User: The target is a fimbrial-type adhesion domain-containing protein from Providencia.

Target sequence: MEKKQLRAQLCVRAGMMITLLAAPLSALAVQATFSGTLIGNSPCVVNDNDPIEVDFGDVLIRDVQGQEGSQYSRDVPYTIDCENANTSDAMNLRIGGTPTSWDGYLLRTSKANLGLQFYVDGRIYELNDDYSFSYGYEPTITVAPEGSDSLSDNDDGFFYATASLTVEYQ

Starting nanobody, numbered sequentially along the chain: EVQLVESGGGLVQPGRSLTLSCAASGFEIEYYRNGWYRQAPGKQRELVAAIRIRSTKYADSVKGRFTISRDNAKNSIYLQMNSLRPEDTALYYCAATVYVDGKLSTYWGQGTQVTVSS

Structure prediction before any mutation:
């Protein structure tokens, strides 16, 4: 193999010639070129880079004061697209954010006494942990509000929280 | 079906110890939040202790005296109550928040009575 054909001035000396081949060409002297680009794993796109929005509606303080508000749980809809991933490729999912000051499992909300508990594939999830899954078998995500013992009527009003959802190859 | 069955309650003198047990069935306790709650007559039910995969949590009134633990092989949760006081008198409930049939719900046991009196 190793002969890059064509650069053959010496063939010219043989009078045969360059000509023989200026083009990769006719008969039996066809040069073939093989090329490609080696790439690493493609990045994954989560939810088409669109924000994921979850609205709990009205949450009664008495239902979450000092306890889990499981009746207010909501599914977190999301999609992933990992262009070059194969079904069953090993992946990590992580829900990232700032935890509450009183409970490291819970995502901090705009109300200091109110946090959010995540569940992944129905199992309790500690914020900022890596959760292993197989591409094509994406886990479900559920979220529920939970208040500290200090949550009171003084905390009423609109609340919000933000978190990141990250998917990576293992 | 999810079931939680408490046992180990009774009448004890102040300063003594008692161990409560909660046998769970219908789910694996390792993967969910489990807890002990108590309700004294005329009062609201309150959290006593909770356990998750890598953390425990205690009400301030029992911290340092009570210890929650679990045995995943027996699918059971325990509450070791030391240095019992009359104000610990209550009906004690085991509870778990469990995802079953696409729904997250909190399940409760029937309760076991603890009475602390001289």

Model: All structures and binding changes discussed here are computed predictions, unconfirmed by measurement.

User: What does S105Y do in the binder's CDR3, where the serine only grazes target S70?

Model: It is predicted to weaken binding, so the starting design remains the parent sequence. The tyrosine also barely reaches S70, and the contacts do not explain the loss.

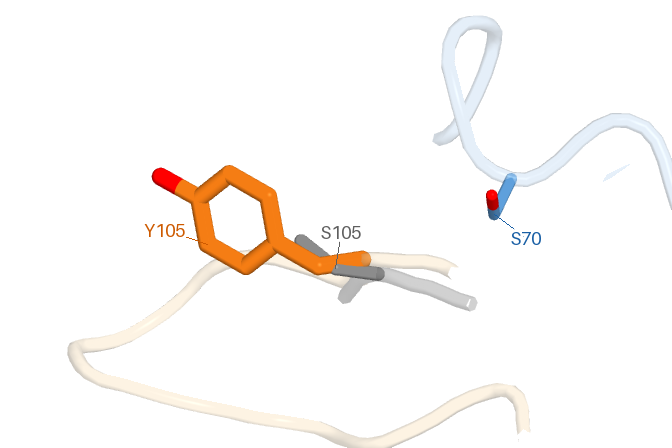
S105Y beside target S70, with the old side chain gray, the new one orange and target residues blue. Only one of the repeated predictions is pictured each time, with dashes for its possible hydrogen bonds; only those that persist from model to model count as bonds in the text.

User: What about R52A in CDR2? The arginine forms a salt bridge with target D103, lies against Y105 and I124, and hydrogen-bonds to Q117.

Model: The variant ranks worse and is dropped. It has no reliable modelled pose, but alanine presumably lacks both the charge to pair with D103 and the reach to cover its neighbours.

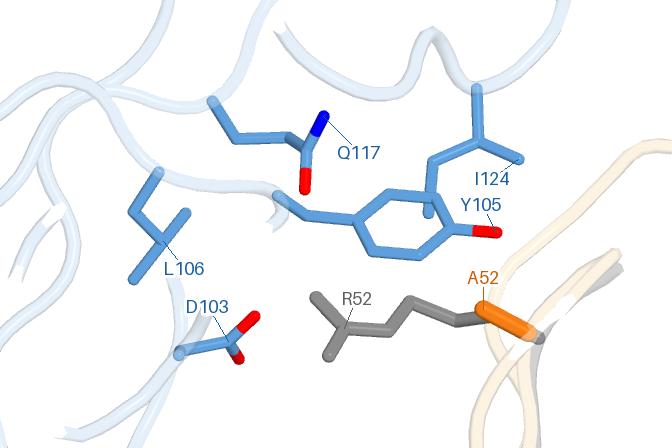
R52A among target D103, Y105, L106, Q117 and I124.

User: How does R33Y+Y99M fare? R33 in CDR1 touches target E68 and pairs with E146, while Y99 in CDR3 rests on target G122.

Model: Predicted binding is about unchanged, and the parent sequence stays. Y33 gives up the salt bridge and packs against target E68 and I124, while M99 still meets G122. Other contacts come and go, and binder D60 ends up near the like-charged target D149, so gains and losses may cancel.

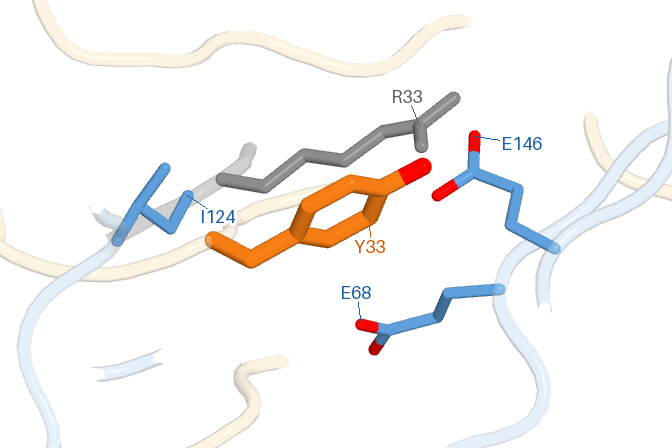
R33Y with target E68, I124 and E146.

User: In CDR2, S55 leans on target Y105. What happens with S55F?

Model: It is predicted to strengthen binding and enters the parent sequence. The ring touches target D103 as well as Y105. Binder Y32 also gains contact with target Y119 and G122, although binder R54 loses its salt bridge to target D129. The added packing may help in this setting, whether it comes from the ring or from the shifts elsewhere.

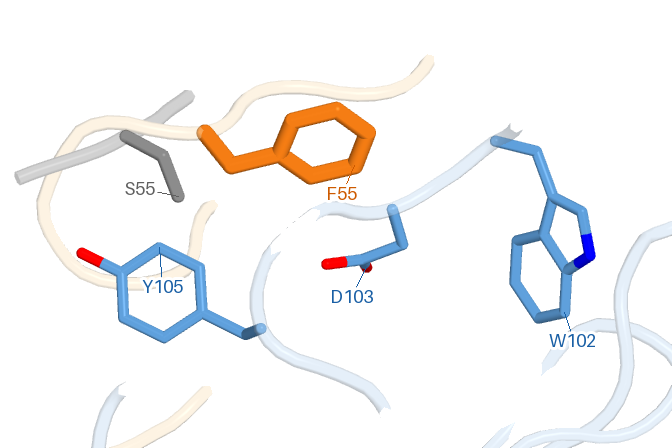
S55F near target W102, D103 and Y105.

User: And Y31R+F55M? Y31 in CDR1 lies on target R123 and shares a backbone-to-backbone hydrogen bond with I124, while binder F55 covers target D103 and Y105.

Model: This is a large predicted loss, and neither replacement is kept. The binder cannot be placed with confidence. An arginine beside target R123 could be repelled, but the effects of the two replacements cannot be separated.

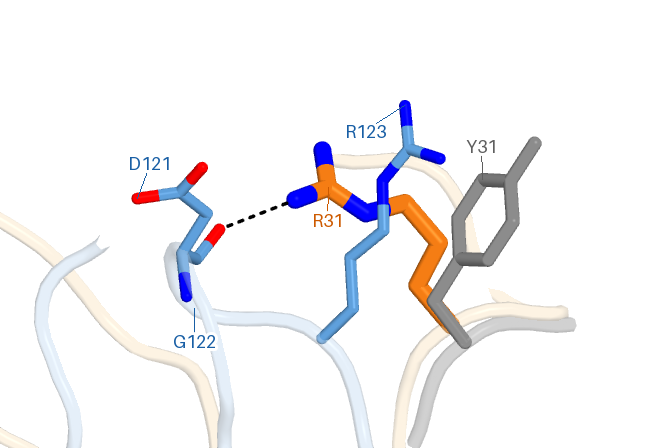
Y31R alongside target D121, G122 and R123.

User: What comes of T97V in CDR3, where threonine sits against target E68?

Model: It is predicted to diminish binding, so T97 stays. Valine still touches E68, but binder Y32 loses contact with target G122. Valine has nearly the shape of threonine, with a methyl in place of the hydroxyl, which suggests that a small polar side chain better suits this acidic neighbour.

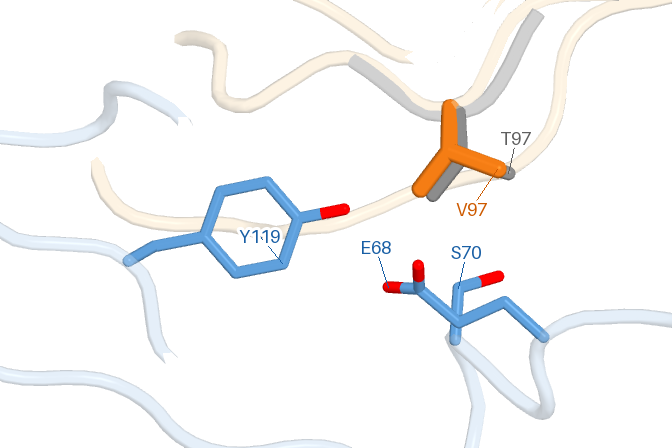
T97V with target E68, S70 and Y119.

User: How about R52L+L104V? Binder R52 now pairs with target D103 and E146 and still contacts Y105, I124 and Q117. L104 in CDR3 nestles against target S70, S73 and Y119.

Model: The variant ranks far worse and is discarded, with no dependable pose to inspect. Leucine cannot form the arginine's salt bridges, and valine has less reach than leucine at 104. Either or both could be responsible.

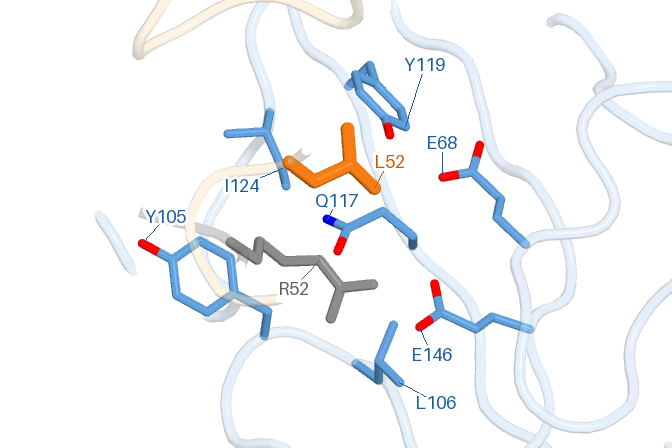
R52L amid target residues including Y105, Q117, I124 and E146.

User: What does F55Y+T106A do? Binder F55 rests on target D103 and Y105, and T106 in CDR3 hydrogen-bonds to target S70 through both backbone and side chain.

Model: It is predicted to weaken binding greatly, leaving the parent sequence as it is. No trustworthy pose emerges. The pair adds a hydroxyl near acidic D103 and removes one that bonds to S70, and either change might be costly.

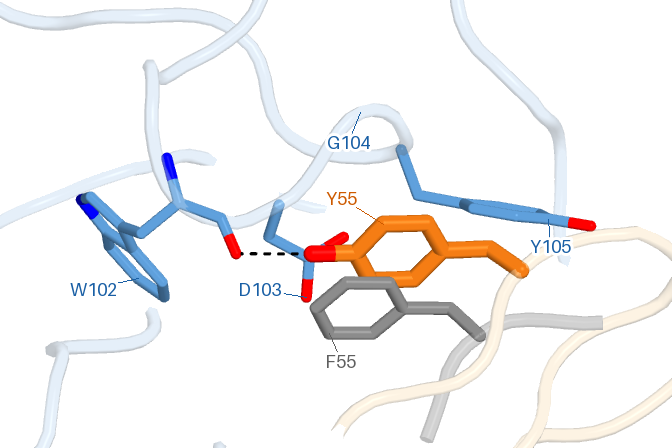
F55Y beside target W102, D103, G104 and Y105.

User: And T106D alone, replacing that same partner of target S70?

Model: This also gives a large predicted loss and is set aside. The pose is uncertain, but aspartate cannot donate a hydrogen bond as threonine's hydroxyl does, and its charge may be unwelcome near target E68.

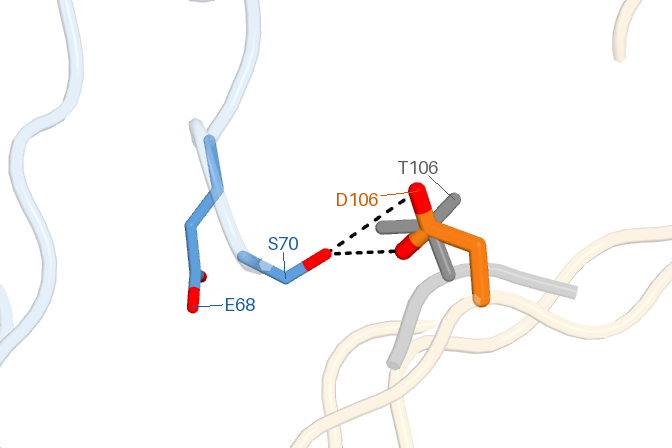
T106D near target E68 and S70.

User: What happens with I53P+Y99F? I53 in CDR2 touches target Y105 and I124, and binder Y99 now contacts target G122 and T142.

Model: The pair is predicted to boost binding, and both replacements join S55F in the parent sequence. P53 keeps the isoleucine's partners, F99 adds target Y119 to the tyrosine's, and binder R54 regains its salt bridge with target D129. Proline may steady the loop, and phenylalanine may settle better without a hydroxyl, but neither can be credited alone.

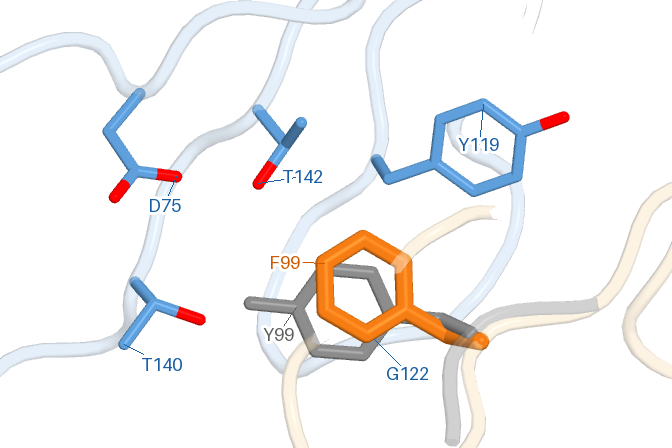
Y99F with target D75, Y119, G122, T140 and T142.

User: Binder R54 pairs with target E126 and D129, and its backbone hydrogen-bonds to Y105. What is the effect of R54K?

Model: It ranks about the same, so R54 is retained. Lysine preserves those interactions and adds packing against Y105. Either positive side chain appears able to serve this acidic pair.

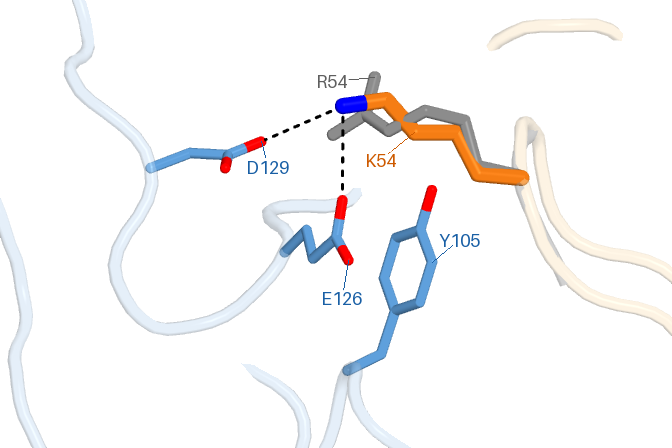
R54K beside target Y105, E126 and D129.

User: What about R52K? The arginine bridges target D103 and E146, lies against Y105 and I124, and hydrogen-bonds to Q117.

Model: It brings a large predicted gain and becomes part of the parent sequence. Lysine makes the same set of contacts, so they do not explain the difference. Its slimmer, more flexible end may fit between these residues more easily than arginine's broad guanidinium group.

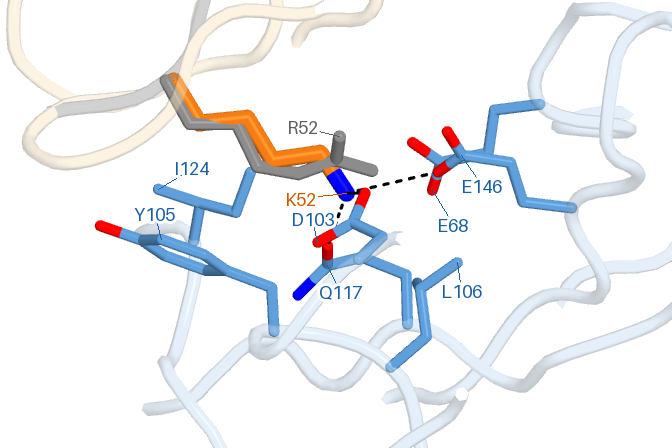
R52K among target residues including D103, Y105, Q117, I124 and E146.

User: In this parent sequence, binder F99 rests on target G122 and T142. How does F99R compare?

Model: It ranks worse, and F99 stays. Arginine keeps the G122 contact, forms a salt bridge with target D75 and hydrogen-bonds to T142, while binder Y32 loses its hydrogen bond to the G122 backbone. The new polar contacts may not repay that loss and the cost of stripping water from a charged group.

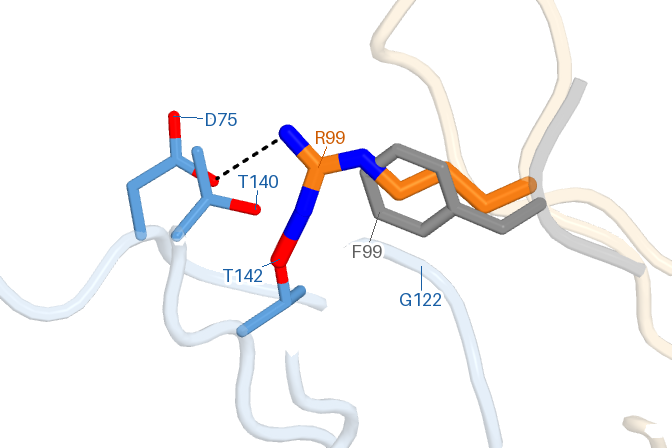
F99R with target D75, G122, T140 and T142.

User: What does R33Q+F55T give? Binder R33 now hydrogen-bonds to the backbone of target G66 and both touches and pairs with E146. Binder F55 lies on target D103 and Y105.

Model: There is no clear change in predicted binding, and the variant is not adopted. Q33 hydrogen-bonds to target E68 and E146, while T55 touches only Y105. Binder K52 and R54 add packing against target D103 and Y105, respectively. These new contacts may offset the lost ones.

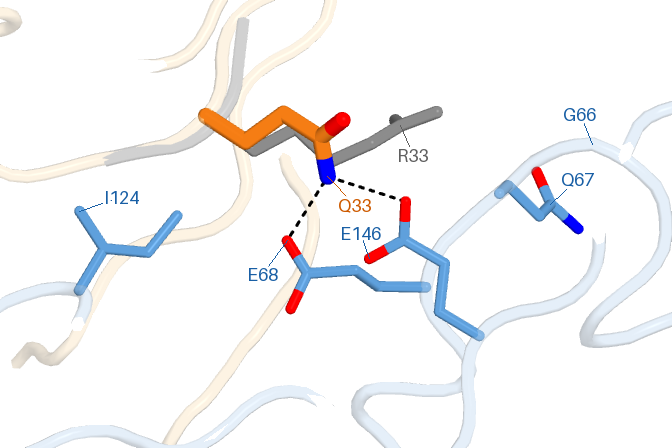
R33Q near target G66, Q67, E68, I124 and E146.

User: And F55S alone, returning that ring on target D103 and Y105 to serine?

Model: It ranks about level with the parent sequence, which keeps F55. Serine contacts only Y105, and binder R54 also comes to rest on that tyrosine. The ring's earlier advantage seems to depend on context, perhaps fading once binder positions 52, 53 and 99 have changed.

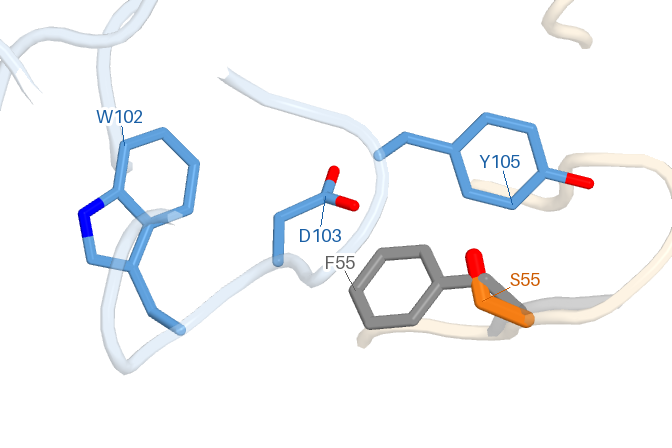
F55S beside target W102, D103 and Y105.

User: How does T97K+F99I do? Binder T97 touches target E68, and binder F99 touches target G122 and T142.

Model: It is predicted to diminish binding sharply and is dropped. K97 adds a hydrogen bond to the E68 backbone, and I99 reaches target Y119 as well as G122 and T142. However, binder R33 and framework Y37 both lose their hydrogen bonds to target G66, and R33 no longer packs against E146. Disturbing this neighbouring patch may outweigh the local gains, though neither replacement can be singled out.

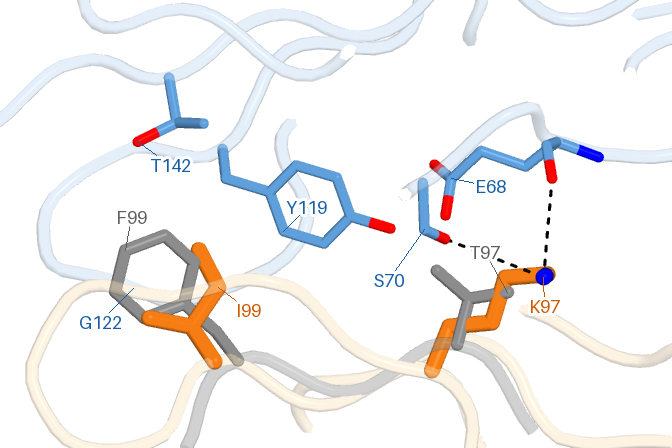
T97K+F99I with target E68, S70, Y119, G122 and T142.

User: What about R33K+F55S? Binder R33 engages target E146 and the G66 backbone, while binder F55 covers target D103 and Y105.

Model: The result is a predicted loss, so the parent sequence holds. K33 keeps the E146 salt bridge but loses the packing there and the G66 hydrogen bond. S55 and R54 again touch target Y105. Since F55S alone is about neutral, R33K is the likely cause, suggesting that charge alone is not enough at 33.

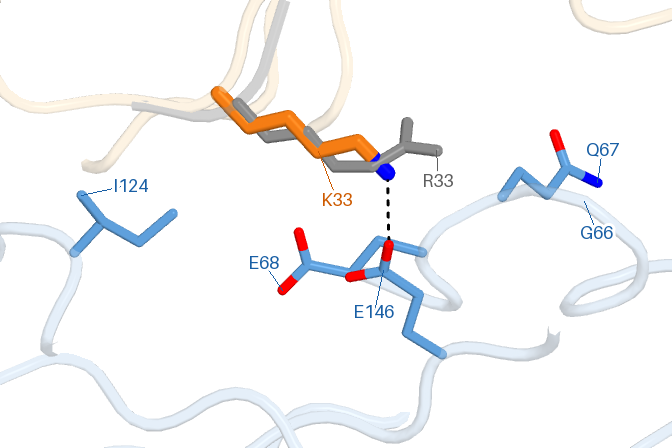
R33K among target G66, Q67, E68, I124 and E146.

User: What happens with K52E+Y58H? Binder K52 pairs with target D103 and E146 and contacts Y105, I124 and Q117. Y58 in CDR2 has no consistent target contact.

Model: The variant is predicted to weaken binding and is not kept. E52 retains only the packing against Y105 and puts a negative charge near D103, while H58 makes no lasting contact. Binder R33 trades its bond to target G66 for a salt bridge with E68. Charge reversal at 52 is the more plausible cause, although Y58H may contribute.

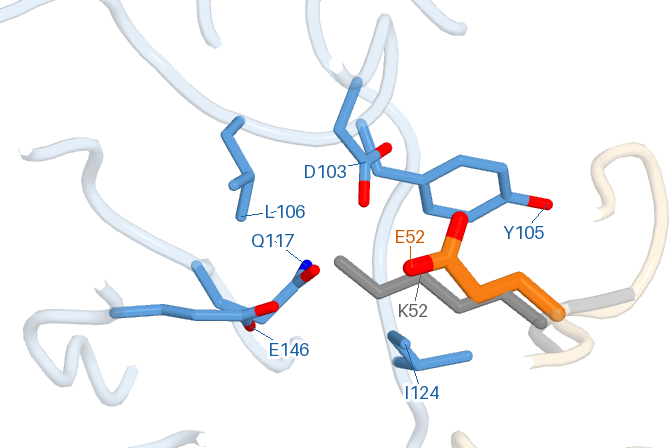
K52E with target D103, Y105, L106, Q117, I124 and E146.

User: Which design ranks best overall?

Model: The one carrying R52K+I53P+S55F+Y99F, which ranks far better than the start and has a confidently modelled interface.

Its sequence: EVQLVESGGGLVQPGRSLTLSCAASGFEIEYYRNGWYRQAPGKQRELVAAIKPRFTKYADSVKGRFTISRDNAKNSIYLQMNSLRPEDTALYYCAATVFVDGKLSTYWGQGTQVTVSS

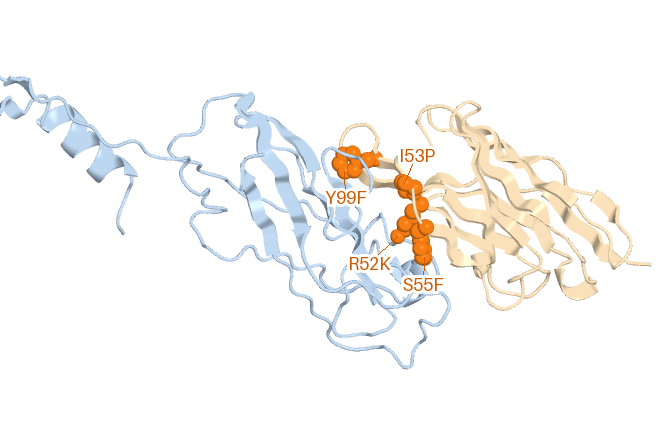
The whole final complex, with the target pale blue, the binder pale orange and side chains that differ from the start as orange spheres.

User: What does this target want from a binder?

Model: The predictions favor positive charges facing its acidic residues, with packing around them. In CDR2, lysine is strongly preferred at 52, between target D103 and E146, while arginine or lysine at 54 serves target E126 and D129. Binder P53, on target Y105 and I124, and F99, on target G122 and T142, are favored as a pair. At binder position 55, phenylalanine and serine do about equally well in the final setting.

In CDR1, Y31 and Y32 hold the target's G122 to I124 stretch through packing and hydrogen bonds to its backbone. Binder R33 pairs with target E146 and joins framework Y37 in bonding to target G66, though glutamine or tyrosine at 33 is tolerated in paired replacements. In CDR3, the predictions favor small polar threonines at 97 and 106, beside target E68 and S70, with binder L104 lying against target S70, S73 and Y119.

They argue against losing the positive charge at binder position 52, and against lysine at 33, valine at 97, arginine at 99, tyrosine at 105 and aspartate at 106. Replacements at Y31 and L104 also call for caution, although their predicted losses come only from pairs.